A helical minibinder against RimM

The target is ribosome maturation factor RimM from Coxiella burnetii.

Target sequence: MKSNDKVIIGRLARPYGLRGWIKVVSFTHPIDNLLNHPTWQIQHNNEWQPLKLQAGKLHEPFLVVKLENIDDPETAKHYTNDLIAIERGALGALKEGDYYWTDLIGLAVVNTHGIELGTVDSLIETGSNDVLVVRSKERERLIPYTSYTIQSIDLEKKIIVVEWDADF

Starting binder: QERLRRRLRRLERILKIAEEQLKNFEEKARKYAEKGDEDLFFYYVELYFFFFEIRANILPQMRRLFEEIIREEEQ

Co-folded model of the target and the binder:
């Protein structure tokens, strides 16, 4: 329970520029959603440390961010590959229906007729709509992540209910 | 190199699924157009274009991976 108090929203990548900016791999939908959180938890040396987000922007094809007290590339380099999280309580600022895709990985997917379709393996972002890659022992399925298809998501029971034909 | 090949094989599986769904939903859209069922017609047309976007997203990624693999094998 305590280890689930963090929601992973991305990963710090390589330094960008000479002023301490860092490239970011976002796990949020939309990809710049993580910029709405003023304080990030960074997993640095296996410890979660808060760092304030000072600035961020979409610099195609990636995001870049400026974090407090990281002002040069040598300092920024020490954070390469560190995970970015927020406290789960901060999720209350999300719109209804918004989820972090890391929260969806591993959930069981069942259709409205009670047929198990598999487990969420990953998501594919297309720029306009996301797709769940759902894997079972027999096959993989691509299930649209849309308000019509997704009927409910229960993170406590780890179940997604979808309107999707088992033969699709 | 082996990592790149694994990524390419994963995208190939996804592409195959997307292409199967494109065919499936095109057939269903035609079926319900012929029946005059506008709700199901538009539903399957929307699904068709949804999977069309998936293919359009992954094909350039596959091309870049294939080119990278070839370059590494030559040097």
């Amino acid at each position: 329970m305590k280890s689930n108090d963090k929601v992973i929203i991305g990963r710090l990548a390589r330094p960008y520029g000479l002023r301490g900016w860092i490239k970011v791999v976002s796990f949020t939908h939309p990809i710049d959603n993580l910029l709405n959180h003023p304080t990030w938890q960074i997993q640095h040396n296996n410890e979660w440390q808060p760092l304030k987000l000072q600035a961020g922007k979409l610099h195609e094809p990636f995001l870049v961010v400026k974090l407090e007290n990281i002002d040069d590339p040598e300092t920024a380099k020490h954070y390469t590959n560190d995970l970015i999280a927020i406290e789960r309580g901060a999720l209350g600022a999300l719109k209804e229906g918004d989820y972090y895709w890391t929260d969806l990985i591993g959930l069981a997917v069942v259709n409205t007729h009670g047929i198990e379709l598999g487990t969420v393996d990953s998501l594919i972002e297309t720029g306009s709509n996301d797709v769940l890659v759902v894997r079972s022992k027999e096959r993989e399925r691509l299930i649209p992540y849309t308000s019509y298809t997704i009927q409910s998501i229960d993170l406590e029971k780890k179940i997604i209910v979808v309107e999707w034909d088992a033969d699709f | 190199q082996e990592r790149l090949r694994r990524r390419l094989r994963r995208l190939e599986r996804i592409l195959k699924i997307a292409e199967e769904q494109l065919k499936n939903f095109e057939e269903k859209a035609r079926k319900y157009a012929e029946k005059g069922d506008e709700d199901l017609f538009f539903y399957y047309v929307e699904l068709y274009f949804f999977f069309f976007e998936i293919r359009a997203n992954i094909l350039p990624q596959m091309r870049r991976l294939f080119e990278e693999i070839i370059r590494e094998e030559e040097q």

All structures and binding changes here are computed rather than measured, and each outcome reflects how a structure prediction model rates the variant's interface.

The first trial, A18S/K28R, is predicted to be harmless. Both swaps lie in the binder's first helix. Serine grazes the target's Leu142 just as alanine does, and arginine, long and positive like lysine, keeps the contact with the target's Phe168. With no gain, the starting binder remains the working design.

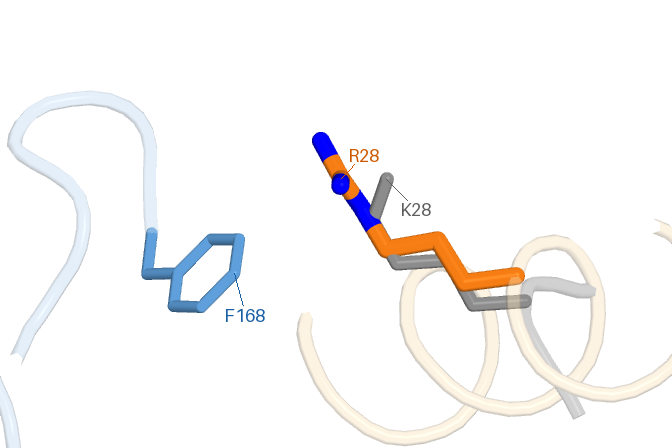
K28R beside the target's Phe168, with the old side chain gray, the new one orange and target residues blue. The close-ups each come from a single predicted structure, whose polar contacts are dashed; the discussion ignores those that don't recur across predictions.

K28N/Y43I is predicted to be harmful. Asparagine loses the hold that Lys28 has on the target's Phe168, and in the second helix isoleucine only skims the target's Tyr148, where Tyr43 rests. Both replacements probably lack the reach to cover these rings.

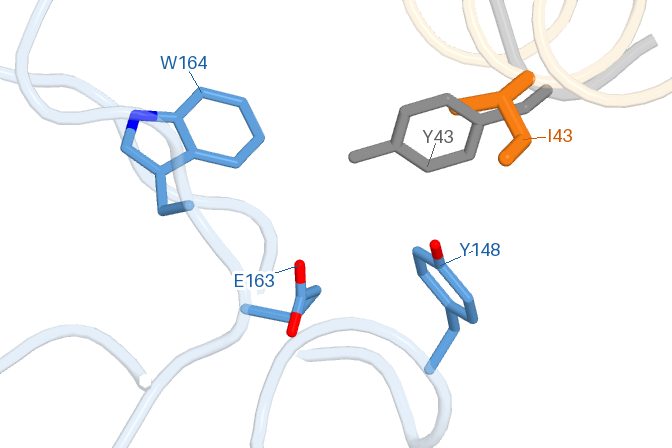
Y43I with the target's Tyr148, Glu163 and Trp164.

For N24V/F50D, the prediction is severe harm. Valine makes fuller contact with the target's Phe168 than Asn24 does, but aspartate gives up the place of Phe50 against the target's Val131 and Pro144. The binder's Phe51 picks up Pro144, while its Asn57 leaves the target's Thr126. A small, charged group over a nonpolar patch is the likelier cause.

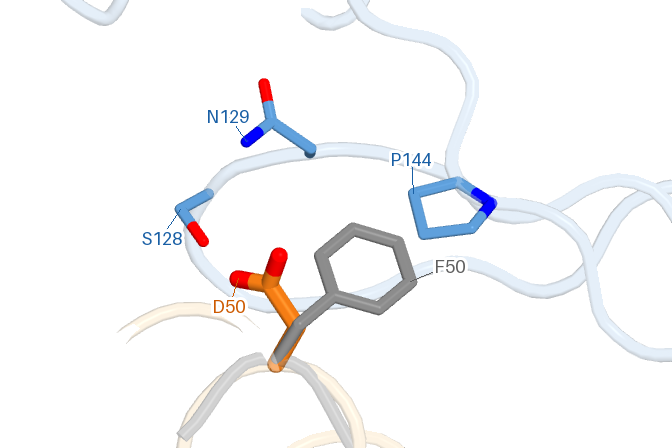
F50D near the target's Ser128, Asn129 and Pro144, with the old binder laid onto the new pose.

Q21S/F51M is predicted to be very harmful. In the working design, Gln21 meets the target's Phe168, and Phe51 covers its Leu142 and Trp164. The variant cannot be placed reliably, so its contacts are unknown. A short serine and a flexible methionine may fill this hydrophobic region poorly.

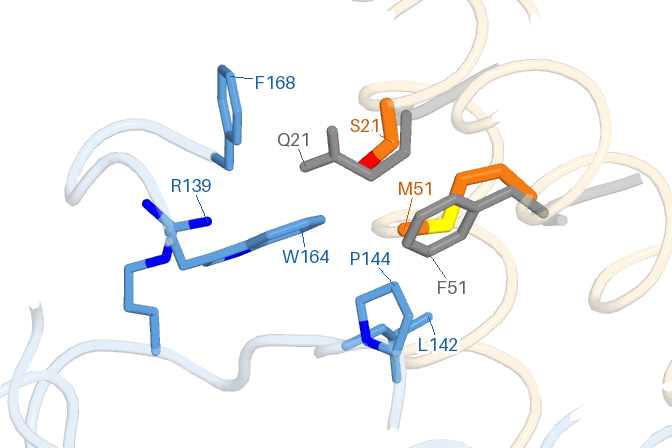
Q21S/F51M with the target's Arg139, Leu142, Pro144, Trp164 and Phe168.

Great harm is predicted for R13N/Y43M, which leaves the binding position uncertain. The binder's Arg13 forms a salt bridge with the target's Glu140, despite the like charge of Arg135 nearby, and neutral asparagine cannot replace that pairing. Methionine removes the ring that lies against the target's Tyr148. Either loss could be responsible.

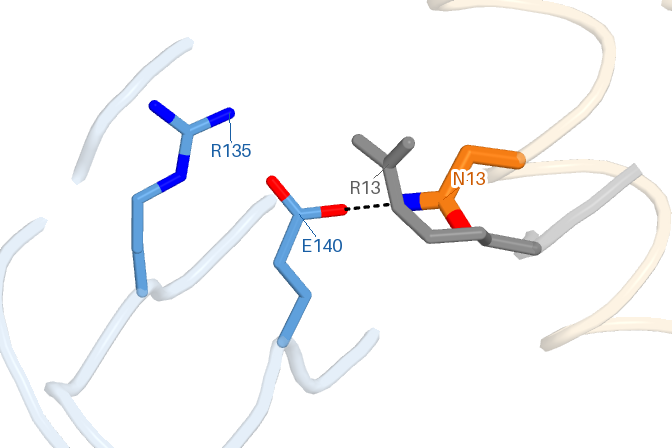
R13N near the target's Arg135 and Glu140.

L47Y/E53A is predicted to be strongly harmful. Tyrosine keeps the contact of Leu47 with the target's Trp164 and adds Phe168, while alanine drops the hydrogen bond from Glu53 to the target's Ser128. The binder shifts, and although its Arg10 gains a salt bridge to Glu140, its Phe25 leaves Trp164 and its Lys28 leaves Phe168. The larger ring may be crowding its neighbours out.

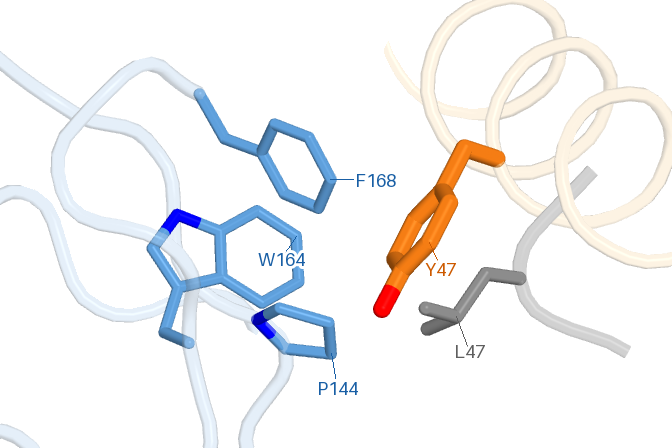
L47Y with the target's Pro144, Trp164 and Phe168.

Q21L/E53K is predicted to be helpful. Leucine takes over from glutamine against the target's Phe168, offering the ring a wholly nonpolar partner. Lysine gives up the hydrogen bond to Ser128 and only brushes the target's Asn129, so that bond appears dispensable, and a positive charge may suit this acidic region. The binder's Phe51 also gains the target's Pro144, and its Ile54 gains Asn129. The credit cannot be divided, and both swaps enter the working design.

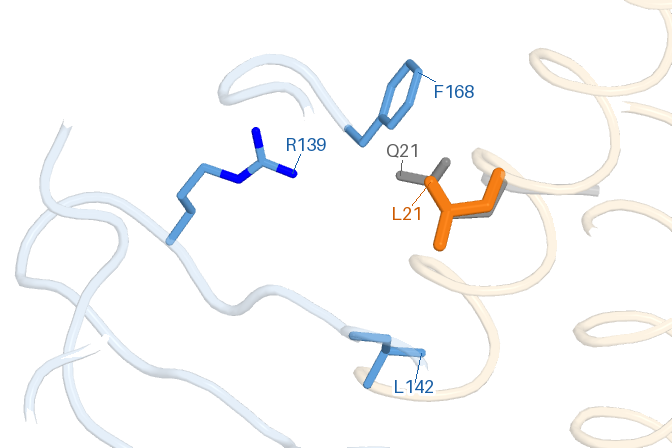
Q21L with the target's Arg139, Leu142 and Phe168.

With I54F/Q61M, the predicted effect is helpful. Ile54 touches the target's Asn129 and Val131, and phenylalanine keeps these while spreading onto Ile124 and Thr126. Methionine lightly meets Glu125 and Thr126, where Gln61 has no lasting contact. In the first helix, Arg10 gains a salt bridge to the target's Asp121, Ile14 reaches Val133, and Asn24 settles against Phe168. The broad ring plausibly fills space that isoleucine leaves open, though it is not tested alone. The working design takes on both swaps.

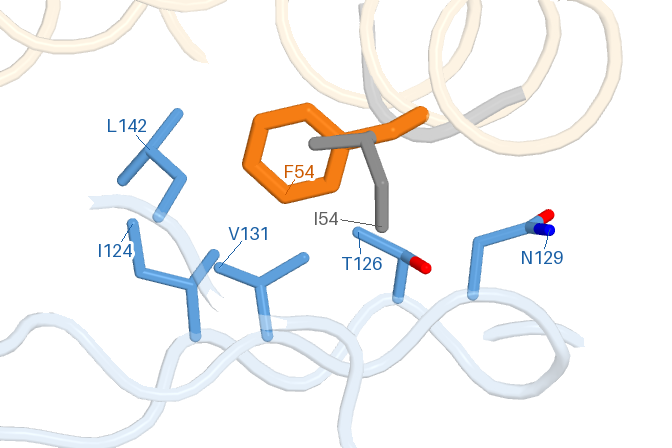
I54F with the target's Ile124, Thr126, Asn129, Val131 and Leu142, the old binder laid onto the new pose.

R64K/E68A is predicted to make no real difference. These positions, late in the second helix, have no persistent contact with the target before or after, which probably explains their tolerance. Neither swap is kept.

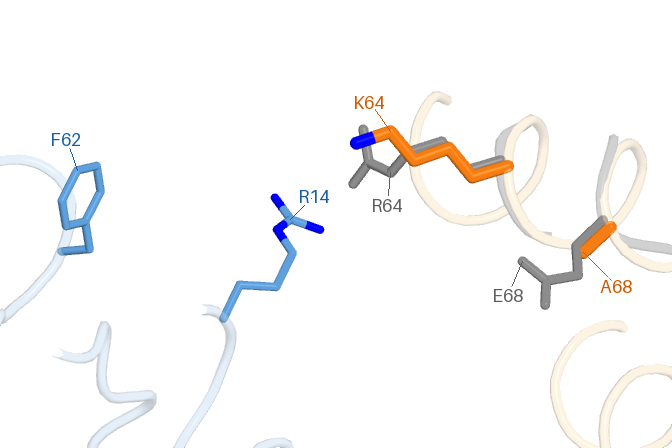
R64K/E68A with the target's Arg14 and Phe62.

The prediction for K28F/Y44V is very harmful. Lys28 and Tyr44 flank the target's Phe168 from different helices, and the variant has no dependable placement. A rigid ring may not fit where lysine can bend, or valine may be too short to stand in for tyrosine. Simply making this site more hydrophobic does not seem to be enough.

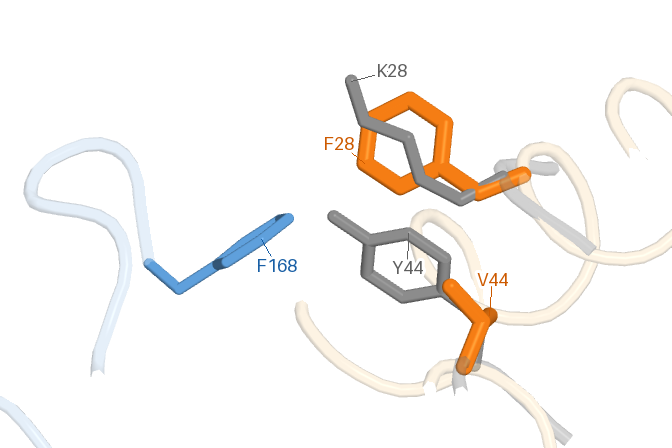
K28F/Y44V near the target's Phe168, with the variant laid onto the earlier design's pose.

Y44F/R64K is predicted to be harmless. Phenylalanine lies against the target's Phe168 as tyrosine does, suggesting that the hydroxyl adds little. Position 64 stays clear of the target, and the binder's Asn24 slips off Phe168 at no evident cost. The working design stands.

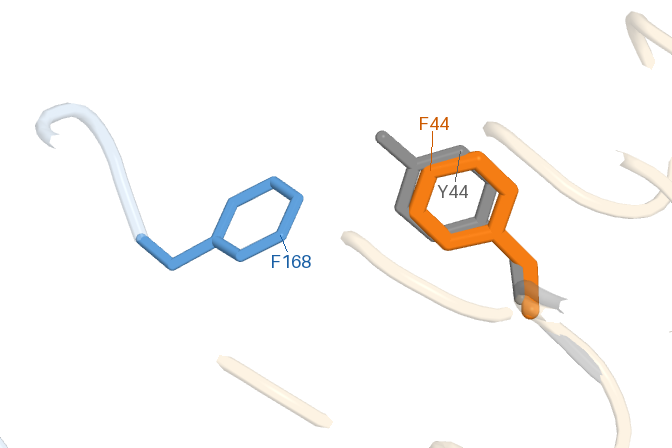
Y44F beside the target's Phe168.

F50L/F51K is predicted to do severe harm. Phe50 now spans the target's Asn129, Val131, Pro144 and Thr146, while Phe51 covers Leu142 and Pro144. Without these rings, the model finds no convincing placement. Leucine offers less surface, and lysine would bring a charge onto nonpolar ground, so both could weaken the centre of the interface.

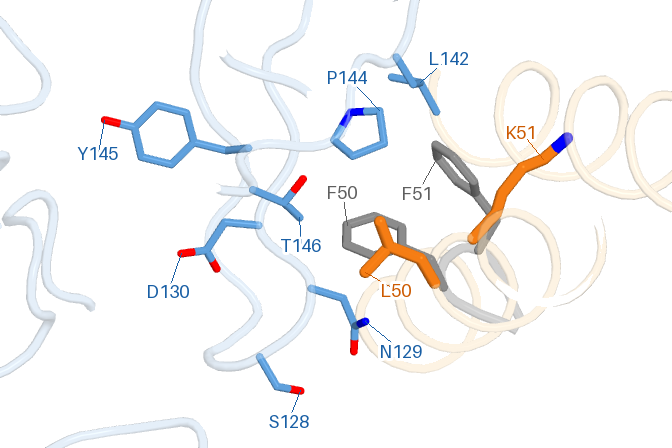
F50L/F51K near the target's Asn129, Leu142, Pro144 and Thr146, with the variant laid onto the earlier design's pose.

R3E/Y44F comes out as harmless in the prediction. Near the binder's N-terminus, glutamate forms a salt bridge with the target's Arg11, whereas Arg3 has no stable partner. Phe44 again holds the target's Phe168, and Asn24 again lets go of it. The new bridge brings no apparent benefit, perhaps because water competes for charges at the rim, and the swaps are not carried forward.

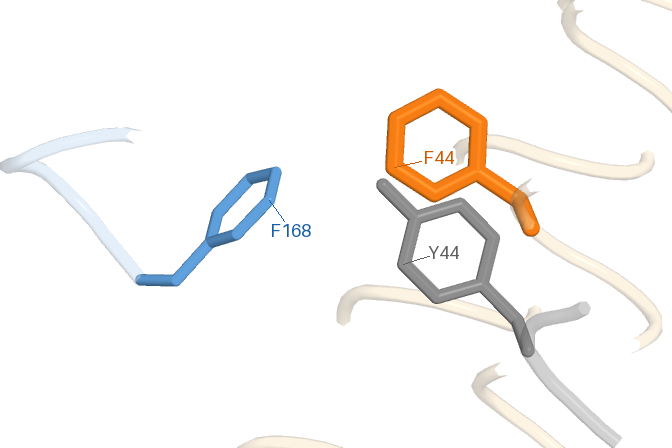
Y44F with the target's Phe168.

R13S/F51L is predicted to be highly harmful. Serine only grazes the target's Glu140, so the salt bridge from Arg13 is gone, and leucine fails to keep the contacts of Phe51 with Leu142 and Pro144. Every replacement tried at these positions fares badly, though always alongside another swap. This suggests a need for a long positive side chain at 13 and a ring at 51.

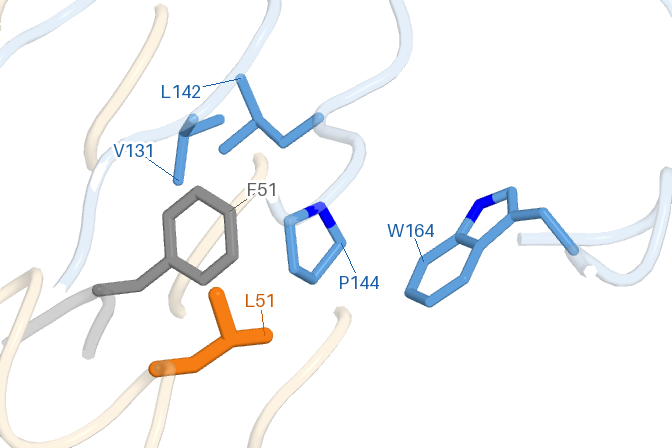
F51L with the target's Val131, Leu142, Pro144 and Trp164.

A strongly harmful effect is predicted for R10Y/F50N, whose position on the target is unresolved. Arg10 supplies a salt bridge to the target's Asp121 and a hydrogen bond to Ser122, and tyrosine lacks the charge for that bridge. Asparagine, like aspartate and leucine before it, removes the broad face of Phe50. Losing that ring may be the common cause, although it is never isolated.

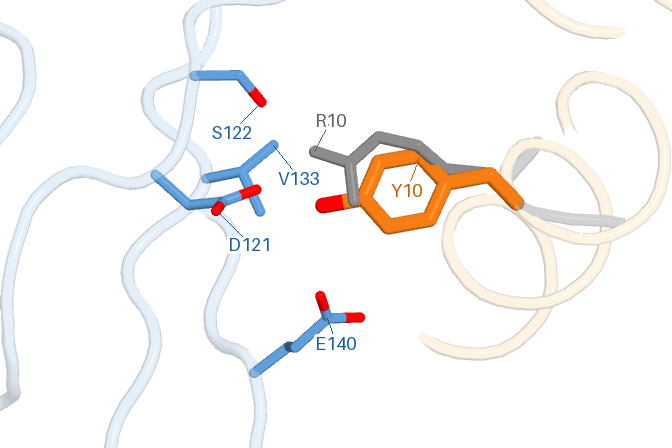
R10Y near the target's Asp121, Ser122, Val133 and Glu140, with the variant laid onto the earlier design's pose.

R10K/I14K is predicted to be harmful. Lys10 keeps its charge but holds neither Asp121 nor Ser122 of the target, perhaps for want of arginine's forked tip. Lys14 retains the contacts of isoleucine with the target's Ile124, Val133 and Leu142 and pairs with Glu140, but the binder's Arg13 loses its own bridge to that residue. The new charge seems to displace an interaction rather than add one.

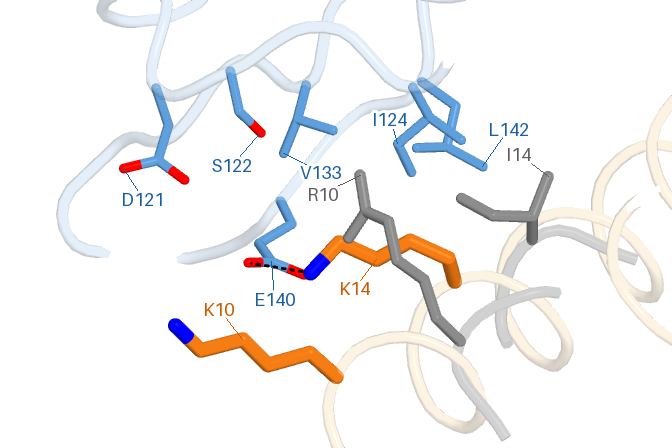
R10K/I14K with the target's Asp121, Ser122, Ile124, Val133, Glu140 and Leu142.

Harm is predicted for I14R/L47S. Arg14 keeps the nonpolar contacts of Ile14 and bridges to the target's Asp121 and Glu140, but the binder's Arg10 and Arg13 lose those partners, and the new charge sits close to the target's Arg135. Serine abandons the contact of Leu47 with Trp164. The binder's Phe50 gains a backbone hydrogen bond to Asn129 and its Phe54 reaches Leu142, but these apparently do not compensate.

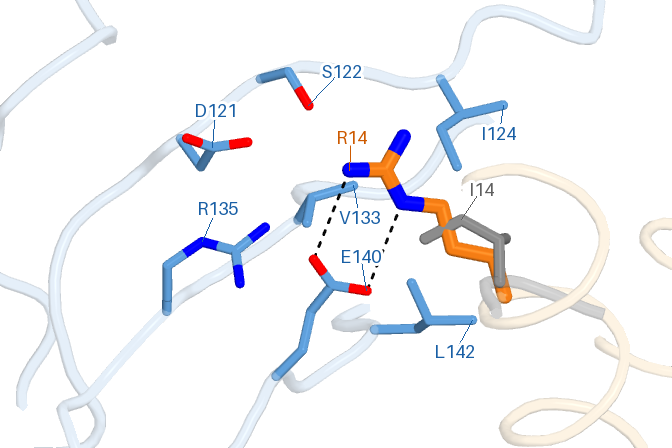
I14R with the target's Asp121, Ile124, Val133, Arg135, Glu140 and Leu142.

The best design overall carries Q21L/E53K/I54F/Q61M. Its interface is modelled with confidence, and it is predicted to bind far better than the starting binder.

Final binder: QERLRRRLRRLERILKIAEELLKNFEEKARKYAEKGDEDLFFYYVELYFFFFKFRANILPMMRRLFEEIIREEEQ

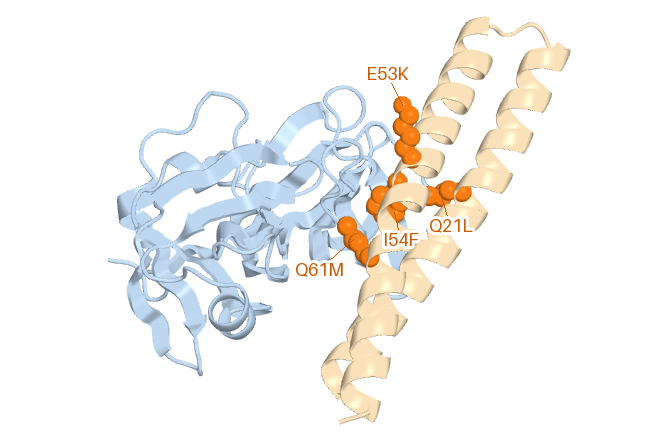
The final complex, with the target pale blue, the binder pale orange and the side chains that differ from the start as orange spheres.

Against RimM, the predictions favor a broad hydrophobic centre with charges at its edge, although paired swaps leave each position's share uncertain. Phenylalanines at binder positions 50, 51 and 54 cover the target's Ile124, Val131, Leu142 and Pro144, with Ile14 and Ile17 adjoining them on Leu142. Around the target's Trp164 and Phe168, the favored set is Leu21, Phe25, Leu47, lysine or arginine at 28, and tyrosine or phenylalanine at 44. The binder's Tyr43 covers Tyr148, and its arginines at 10 and 13 pair with Asp121 and Glu140. Lys53 and Met61 accompany the predicted gains while touching little, and positions 3, 18, 64 and 68 tolerate the swaps tried.

The predictions argue against giving up the rings at 43, 44, 50 and 51, making position 47 much larger or smaller, replacing the arginines at 10 and 13, or putting a positive charge at 14 that competes for their partners.